Interviewer: What is the target, and where does the binder sit?

Designer: It is a bacterial VOC family protein. A 94-residue minibinder pairs its first strand with a target strand and lays its second helix across largely hydrophobic side chains. All structures and effects on binding here are computed, not measured.

Interviewer: The target sequence is: MGDAIGTVGAVVINVADYEAEKAFWGAFLGTGILREFPGICWFEPQHEGGVCVALQQSDAPGDTGGRVHLDTGVADIAEARARIEELGGSHVEDHEIMGFRWAIMADPEGNRFCIASGEG

The starting binder is: GIEELPILYKIKKRASKKVLKRIRKVVEKYAKKFGLIEGEIKITQRRRGKKTLVIIEMTFRLKNKSLSQDEIIKLLQGFIRKISKEIERLLANQ

Folding the sequences together gives this model.
């Protein structure tokens, strides 16, 4: 029970037919929409403190970034990156738009996931 | 292209009138920082038994018209993450 590097906030499914997939997952999960804007939605967690399922529209959902990925929160991106790399993961790329920063990481098998900090 | 960006954001928690006003200010602050302009912000609170839902409906235009669709999605993800963190702080301290 050590200190976690990060917390999973959402499982993101990349989809081409956004409206059809939203209908499918809404019915499957049995929940309403927690957040939505053009091309992306987050379903309400099925229980308090639960992980959100999110759908993100993509013209070509592909295997390089994966059709499904985890969005996670970390306390500090640089610190989390170092700990991830120590465990055998790797850094893929950094992103920043209007002061919001996130990084794409990969586990030792190359599965990509996102880390973001709430600190601006 | 997208001229108006409708945004829905729900919070499953009760908010006092004071906190609802501060939520509006947080949304306005970060909308400006993220280049989201000419905003309509509607905040309502509904009760359903023991559960309370705060519903924030927003409609903005982008100041930077040259952003790609992917860039717009990432911008809005950043915006939502920032306001979510601040709103959670406000709700925790009420």
């Amino acid at each position: 029970m050590g200190d976690a590097i990060g917390t999973v906030g959402a499982v993101v499914i990349n989809v081409a037919d956004y409206e059809a997939e939203k209908a499918f997952w809404g019915a499957f999960l049995g929940t309403g929409i927690l957040r939505e804007f053009p091309g992306i939605c987050w379903f309400e967690p099925q229980h308090e403190g639960g992980v959100c399922v999110a759908l993100q529209q993509s013209d070509a959902p592909g295997d390089t970034g994966g059709r499904v990925h985890l969005d996670t929160g970390v306390a500090d991106i640089a610190e989390a990156r170092a700990r991830i790399e120590e465990l055998g993961g790797s850094h893929v790329e950094d992103h920043e738009i209007m002061g919001f920063r996130w990084a794409i990481m990969a586990d030792p098998e190359g599965n990509r996931f996102c880390i973001a900090s709430g600190e601006g | 292209g997208i001229e108006e960006l409708p945004i829905l954001y729900k919070i499953k928690k009760r908010a006092s009138k004071k906190v609802l006003k501060r939520i509006r200010k947080v949304v306005e602050k970060y909308a400006k920082k993220f280049g989201l302009i000419e905003g309509e912000i509607k905040i309502t609170q509904r009760r359903r038994g023991k559960k309370t839902l705060v519903i924030i409906e927003m409609t903005f235009r982008l100041k930077n018209k040259s952003l790609s669709q992917d860039e717009i999605i990432k911008l809005l993800q950043g915006f939502i993450r920032k306001i979510s963190k601040e709103i959670e702080r406000l709700l925790a301290n009420q």

In the first trial, what does changing binder Tyr9 to His do?

Designer: Predicted binding is stronger, so His9 enters the parent sequence, the best design so far. On the first strand, tyrosine rests against target Arg35, while histidine only grazes it and target Leu34. Binder Lys74 gains a hydrogen bond to target His95, and binder Lys12 loses its salt bridge to target Glu44, so the benefit may be indirect.

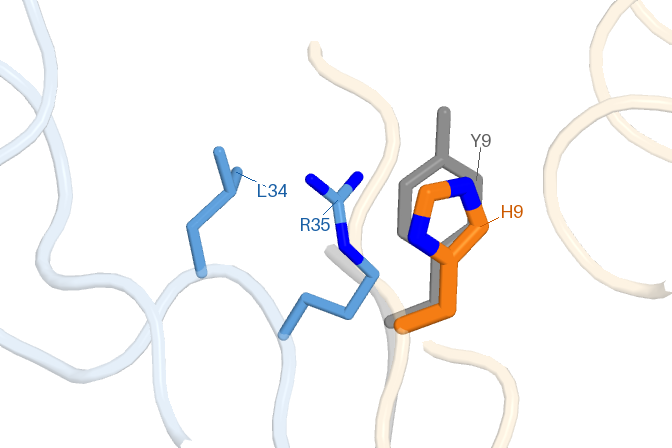
Binder Tyr9 to His near target Leu34 and Arg35, with the old side chain gray, the new one orange and target residues blue. Throughout, dashed lines are the polar contacts of just the one model drawn; the text goes by what most predictions agree on, which may be fewer bonds.

Interviewer: What about His9 to Phe?

Designer: Predicted affinity decreases sharply, and His9 stays. Phenylalanine restores packing against target Arg35, and binder Lys12 regains its salt bridge. Tyrosine shares both features, suggesting that a smaller, polar ring matters more here.

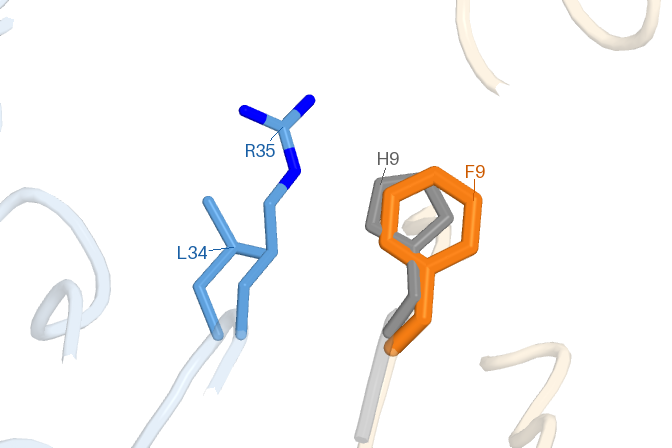
Binder His9 to Phe near target Leu34 and Arg35.

Interviewer: And the neighboring replacement, Leu8 to Asn?

Designer: It is predicted to be very damaging and is dropped. The backbone hydrogen bond to target Glu36 survives, but packing against target Ile33 disappears. A polar amide is probably a poor partner for that hydrocarbon side chain.

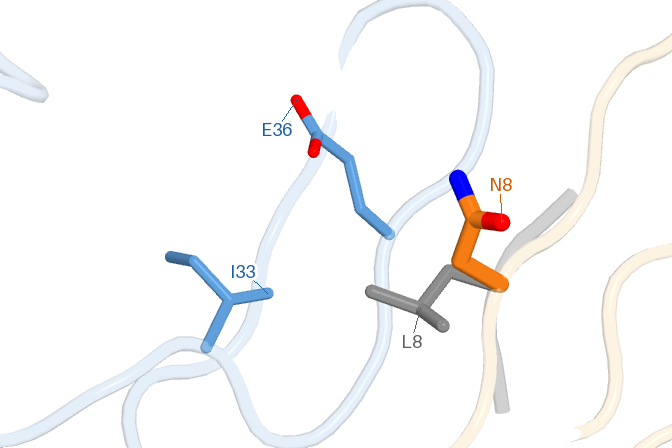
Binder Leu8 to Asn near target Ile33 and Glu36.

Interviewer: How do Ile73 to Met, Gln77 to Leu and Lys82 to Leu fare together?

Designer: Predicted affinity increases, and all three second-helix replacements join the parent sequence. Position 73 trades target Ile40 for Gln56. Leu77 keeps glutamine's contacts with target Phe37 and Trp42, while Leu82 reaches target Phe100, where lysine has no lasting contact. Binder Leu75 loses target Ile97. Nonpolar packing against aromatic rings plausibly helps, though this trial cannot apportion credit.

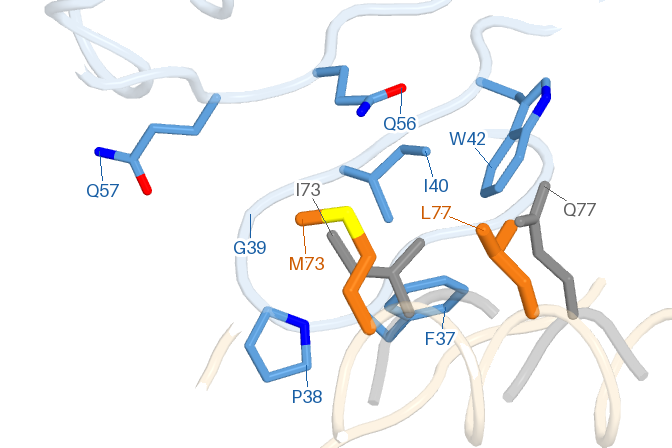
Binder Gln77 to Leu and Ile73 to Met near target Phe37, Ile40, Trp42 and Gln56.

Interviewer: What happens with Leu8 to Tyr, Arg48 to Tyr and Met73 to Asn?

Designer: Predicted binding is much weaker, so none is kept. Tyr8 retains leucine's contacts, Tyr48 loses a salt bridge to target Glu44, and Asn73 leaves target Gln56 for glancing contacts nearby. Binder Lys74 also loses its hydrogen bond to target His95. No single cause can be isolated.

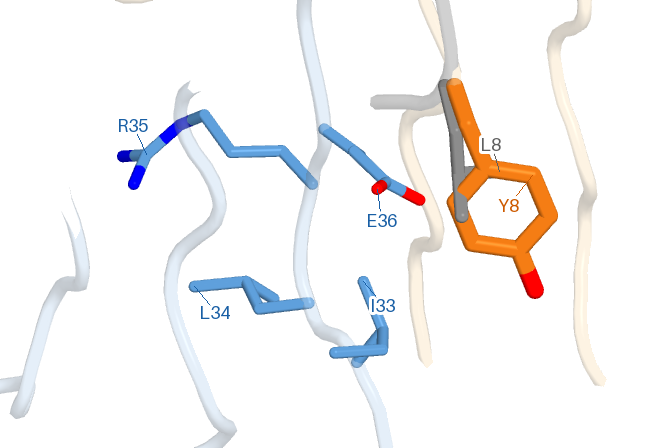
Binder Leu8 to Tyr along target Ile33 through Glu36.

Interviewer: And Lys51 to Leu, on the third strand?

Designer: Predicted affinity decreases greatly, so Lys51 remains. Lysine forms a salt bridge with target Glu48, which uncharged leucine cannot do. That pairing may help position the binder, but the variant cannot be placed reliably, so its contacts are unknown.

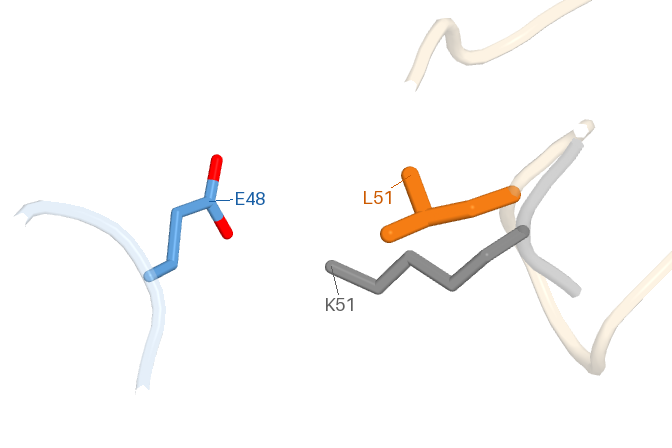
Binder Lys51 to Leu near target Glu48, with the variant overlaid on the parent sequence's pose.

Interviewer: What does Pro6 to Leu do?

Designer: It is predicted to be damaging and is set aside. On the first strand, proline nestles against target Pro38, whereas leucine only skims target Glu36, Phe37 and Pro38. The compact ring seems the closer fit.

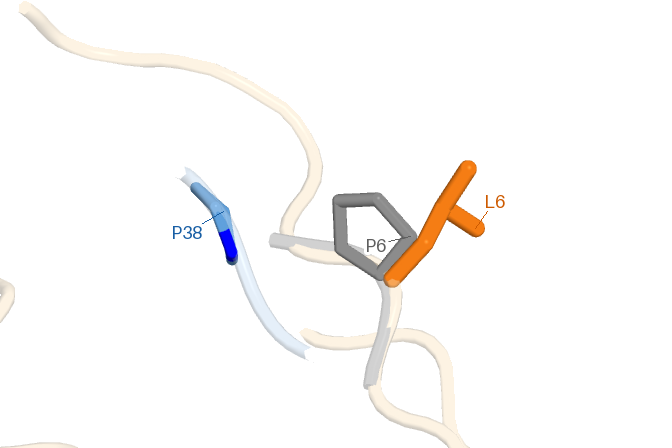
Binder Pro6 to Leu beside target Pro38.

Interviewer: Suppose Pro6 to Arg comes with Phe34 to Ile and Gly78 to Ser?

Designer: Predicted binding is far weaker, and the parent sequence stands. Arg6 loosens the contact with target Pro38. Ile34, on the first helix, still meets target Met98, and Ser78 sits more closely than glycine against target Ile97 and Phe100. Losing proline probably contributes, given the previous trial.

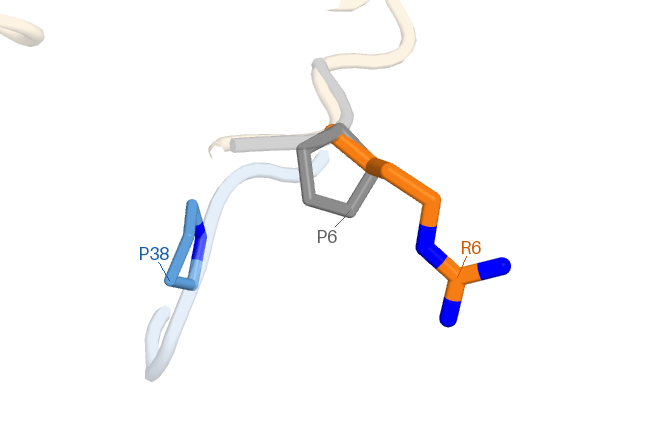
Binder Pro6 to Arg beside target Pro38.

Interviewer: What of Leu8 to Val, Lys10 to Tyr and Lys33 to Arg?

Designer: The set is predicted to be highly damaging and is discarded. No dependable bound arrangement emerges. In the parent sequence, Leu8 contacts target Ile33, Lys33 brushes target Met98, and Lys10 hydrogen-bonds to the backbone of target Ile33 and Leu34 while pairing with target Glu44. Removing that charge may matter, but it is not tested alone.

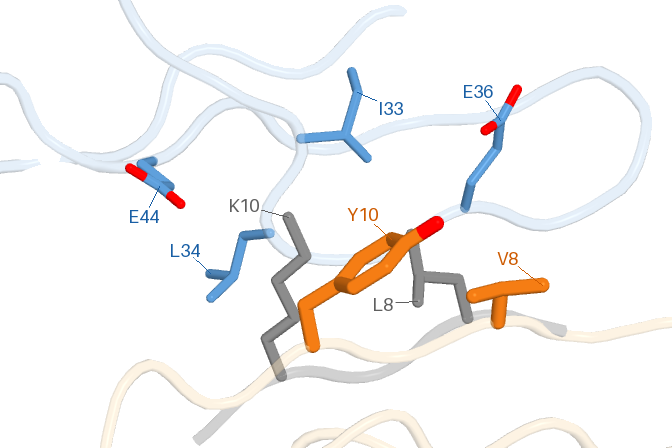
Binder Lys10 to Tyr and Leu8 to Val near target Ile33, Leu34, Glu36 and Glu44.

Interviewer: What if Leu77 goes back to Gln?

Designer: Predicted affinity decreases, so Leu77 stays. Glutamine keeps target Phe37 but now misses target Trp42. This isolates one member of the earlier helix combination and suggests that a nonpolar side chain suits these rings.

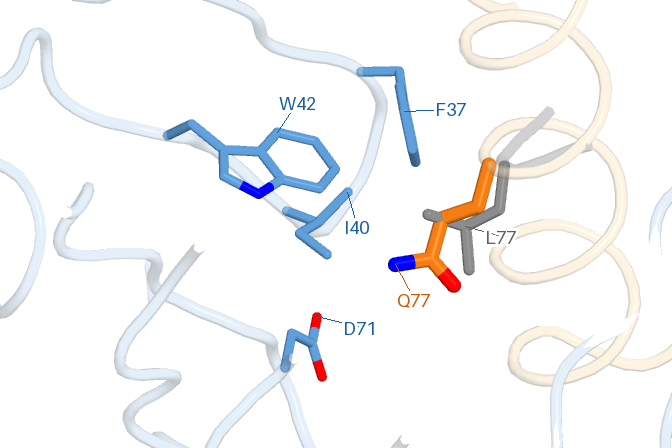
Binder Leu77 to Gln near target Phe37, Ile40, Trp42 and Asp71.

Interviewer: And His9 to Phe with Met73 to Ile and Leu77 to Met?

Designer: Predicted binding is weaker, and none carries forward. Phe9 leans on target Arg35, Ile73 exchanges target Gln56 for Phe37 and Ile40, and Met77 adds target Ile40. Binder Lys74 loses its hydrogen bond to target His95. Phe9, unfavorable alone, may outweigh the extra packing.

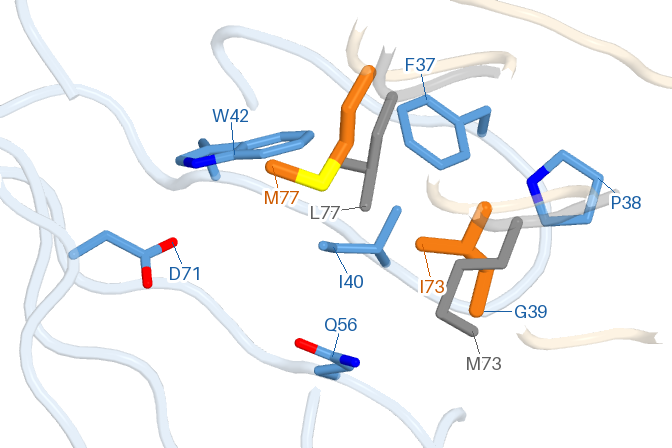
Binder Leu77 to Met and Met73 to Ile near target Phe37, Ile40, Trp42 and Gln56.

Interviewer: How does Arg48 to Pro fare on the second strand?

Designer: It is predicted to be tolerated, with binding about unchanged, and the parent sequence keeps Arg48. Proline gives up the salt bridge to target Glu44 and finds no stable partner, so that bridge appears dispensable.

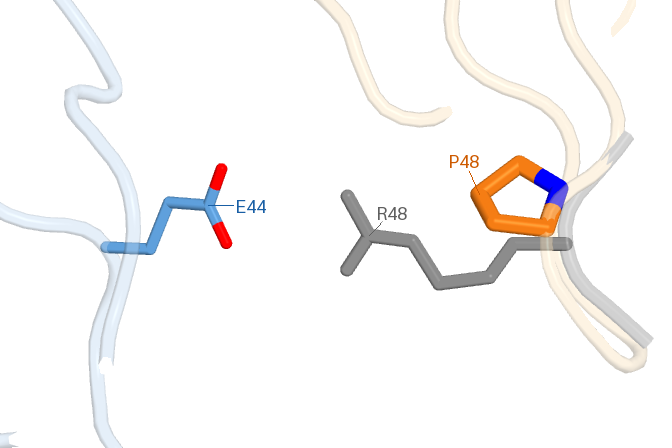
Binder Arg48 to Pro near target Glu44.

Interviewer: What about Ile7 to Trp?

Designer: Predicted affinity decreases steeply, so Ile7 is retained. Either first-strand side chain contacts target Phe37, but with tryptophan the binder shifts. Binder Leu77 loses target Phe37, and binder Ile80 loses target Arg35. The bulky ring probably displaces the helix.

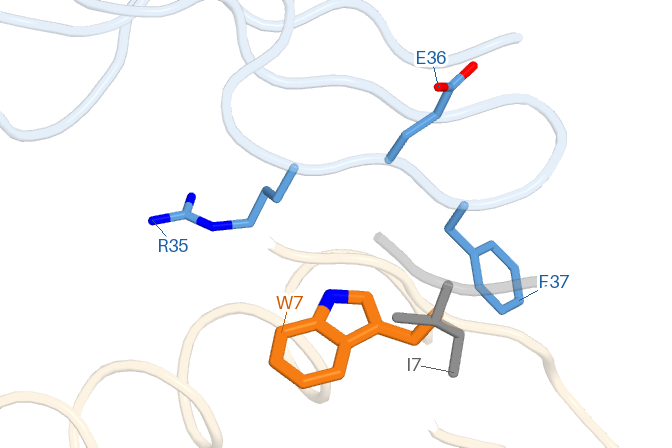
Binder Ile7 to Trp near target Arg35, Glu36 and Phe37.

Interviewer: And Pro6 to Ala?

Designer: Predicted binding is weaker, leaving Pro6 in place. Alanine only lightly contacts target Pro38 and the residues just before it. Since small and large replacements both lose this packing, proline's shape or rigidity likely matters.

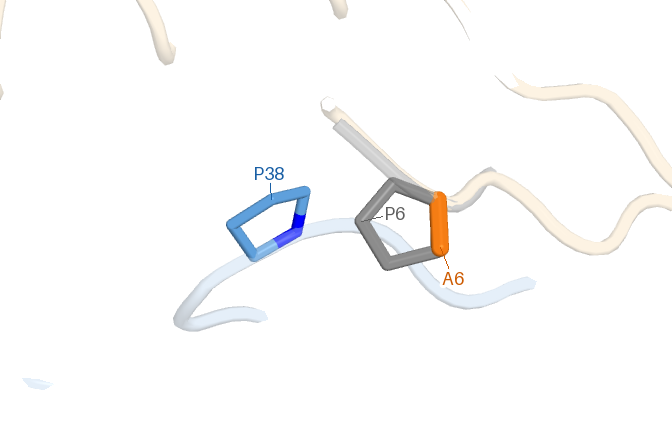
Binder Pro6 to Ala beside target Pro38.

Interviewer: What comes of Phe34 to Ser, Leu76 to Glu and Gly78 to Ala?

Designer: Together they are predicted to be severely damaging and are rejected. Ser34 still meets target Met98, Glu76 still meets target Phe37, and Ala78 gains packing against target Ile97 and Phe100. The contacts do not explain the result, though placing a charge against an aromatic ring could be costly.

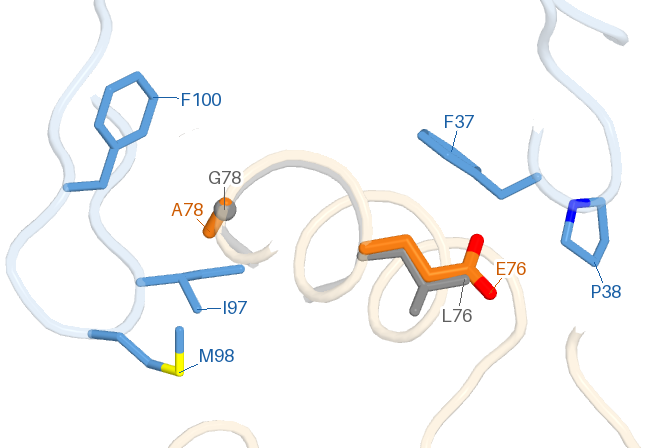
Binder Gly78 to Ala and Leu76 to Glu near target Phe37, Ile97 and Phe100.

Interviewer: How about Lys33 to Arg, Leu77 to Glu and Glu88 to Met?

Designer: Predicted affinity decreases, and the parent sequence is unchanged. Position 33 still grazes target Met98, and position 88 has no lasting target contact either way. Glu77 loses target Trp42 and lies near target Asp71, so repulsion between like charges may contribute.

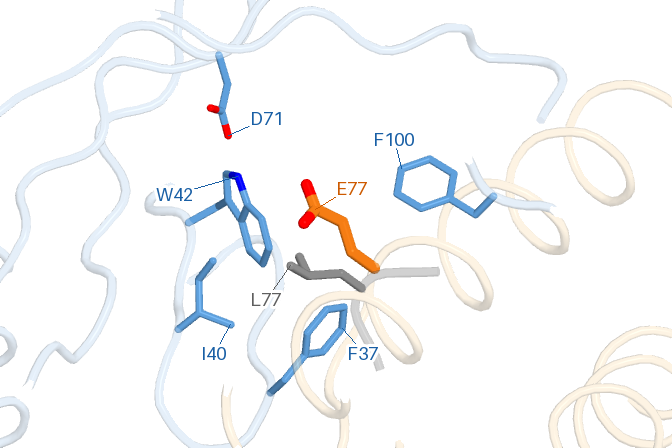
Binder Leu77 to Glu near target Phe37, Trp42 and Asp71.

Interviewer: What does Leu5 to Phe do?

Designer: It is predicted to be damaging, so Leu5 stays on the first strand. Both side chains merely brush target Pro38, leaving the difference unexplained.

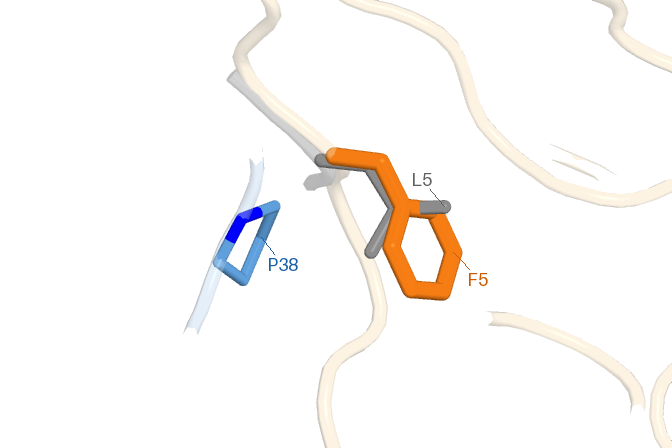
Binder Leu5 to Phe beside target Pro38.

Interviewer: And Arg81 to Asn?

Designer: Predicted binding is stronger, and Asn81 joins the parent sequence. Both residues rest against target Phe100 from the second helix, so the contacts give no clear reason. A shorter, neutral side chain may be easier to accommodate.

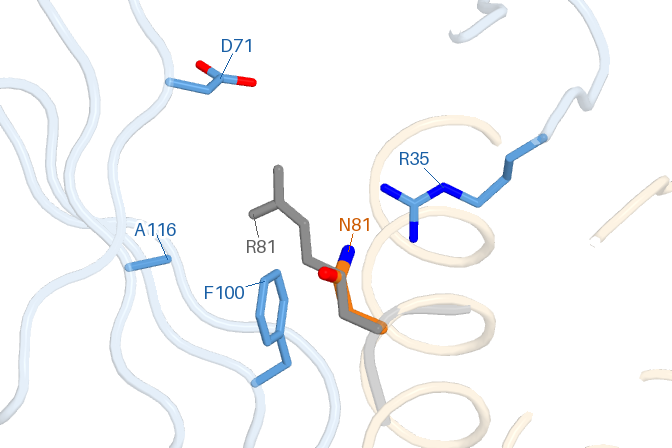
Binder Arg81 to Asn near target Arg35, Asp71, Phe100 and Ala116.

Interviewer: Which design is best overall?

Designer: The one carrying Tyr9 to His, Ile73 to Met, Gln77 to Leu, Arg81 to Asn and Lys82 to Leu. Its predicted binding is much stronger than the starting binder's, and its interface is modelled with confidence.

Its sequence is: GIEELPILHKIKKRASKKVLKRIRKVVEKYAKKFGLIEGEIKITQRRRGKKTLVIIEMTFRLKNKSLSQDEIMKLLLGFINLISKEIERLLANQ

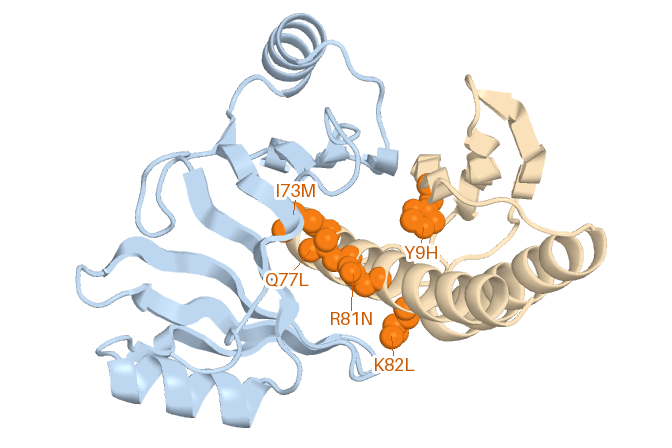
The final complex, with the target pale blue, the binder pale orange and side chains that differ from the start as orange spheres.

Interviewer: What does this target want from a binder?

Designer: The predictions favor a strand paired with the backbone of target Leu34 and Glu36. It carries proline at 6 against target Pro38, moderately sized hydrophobic residues at 7 and 8 against target Phe37 and Ile33, and histidine at 9. Binder Lys10 and Lys51 supply positive charges for target Glu44 and Glu48.

On the second helix, they favor leucine at 77 against target Phe37 and Trp42, and asparagine over arginine at 81 beside target Phe100. Binder Met73, Leu76 and Leu82 add nonpolar packing, although their individual effects are unresolved.

They argue against replacing binder Pro6 or Lys51, adding aromatic bulk at 5 or 7, using phenylalanine at 9, or putting polar side chains at 8 or 77.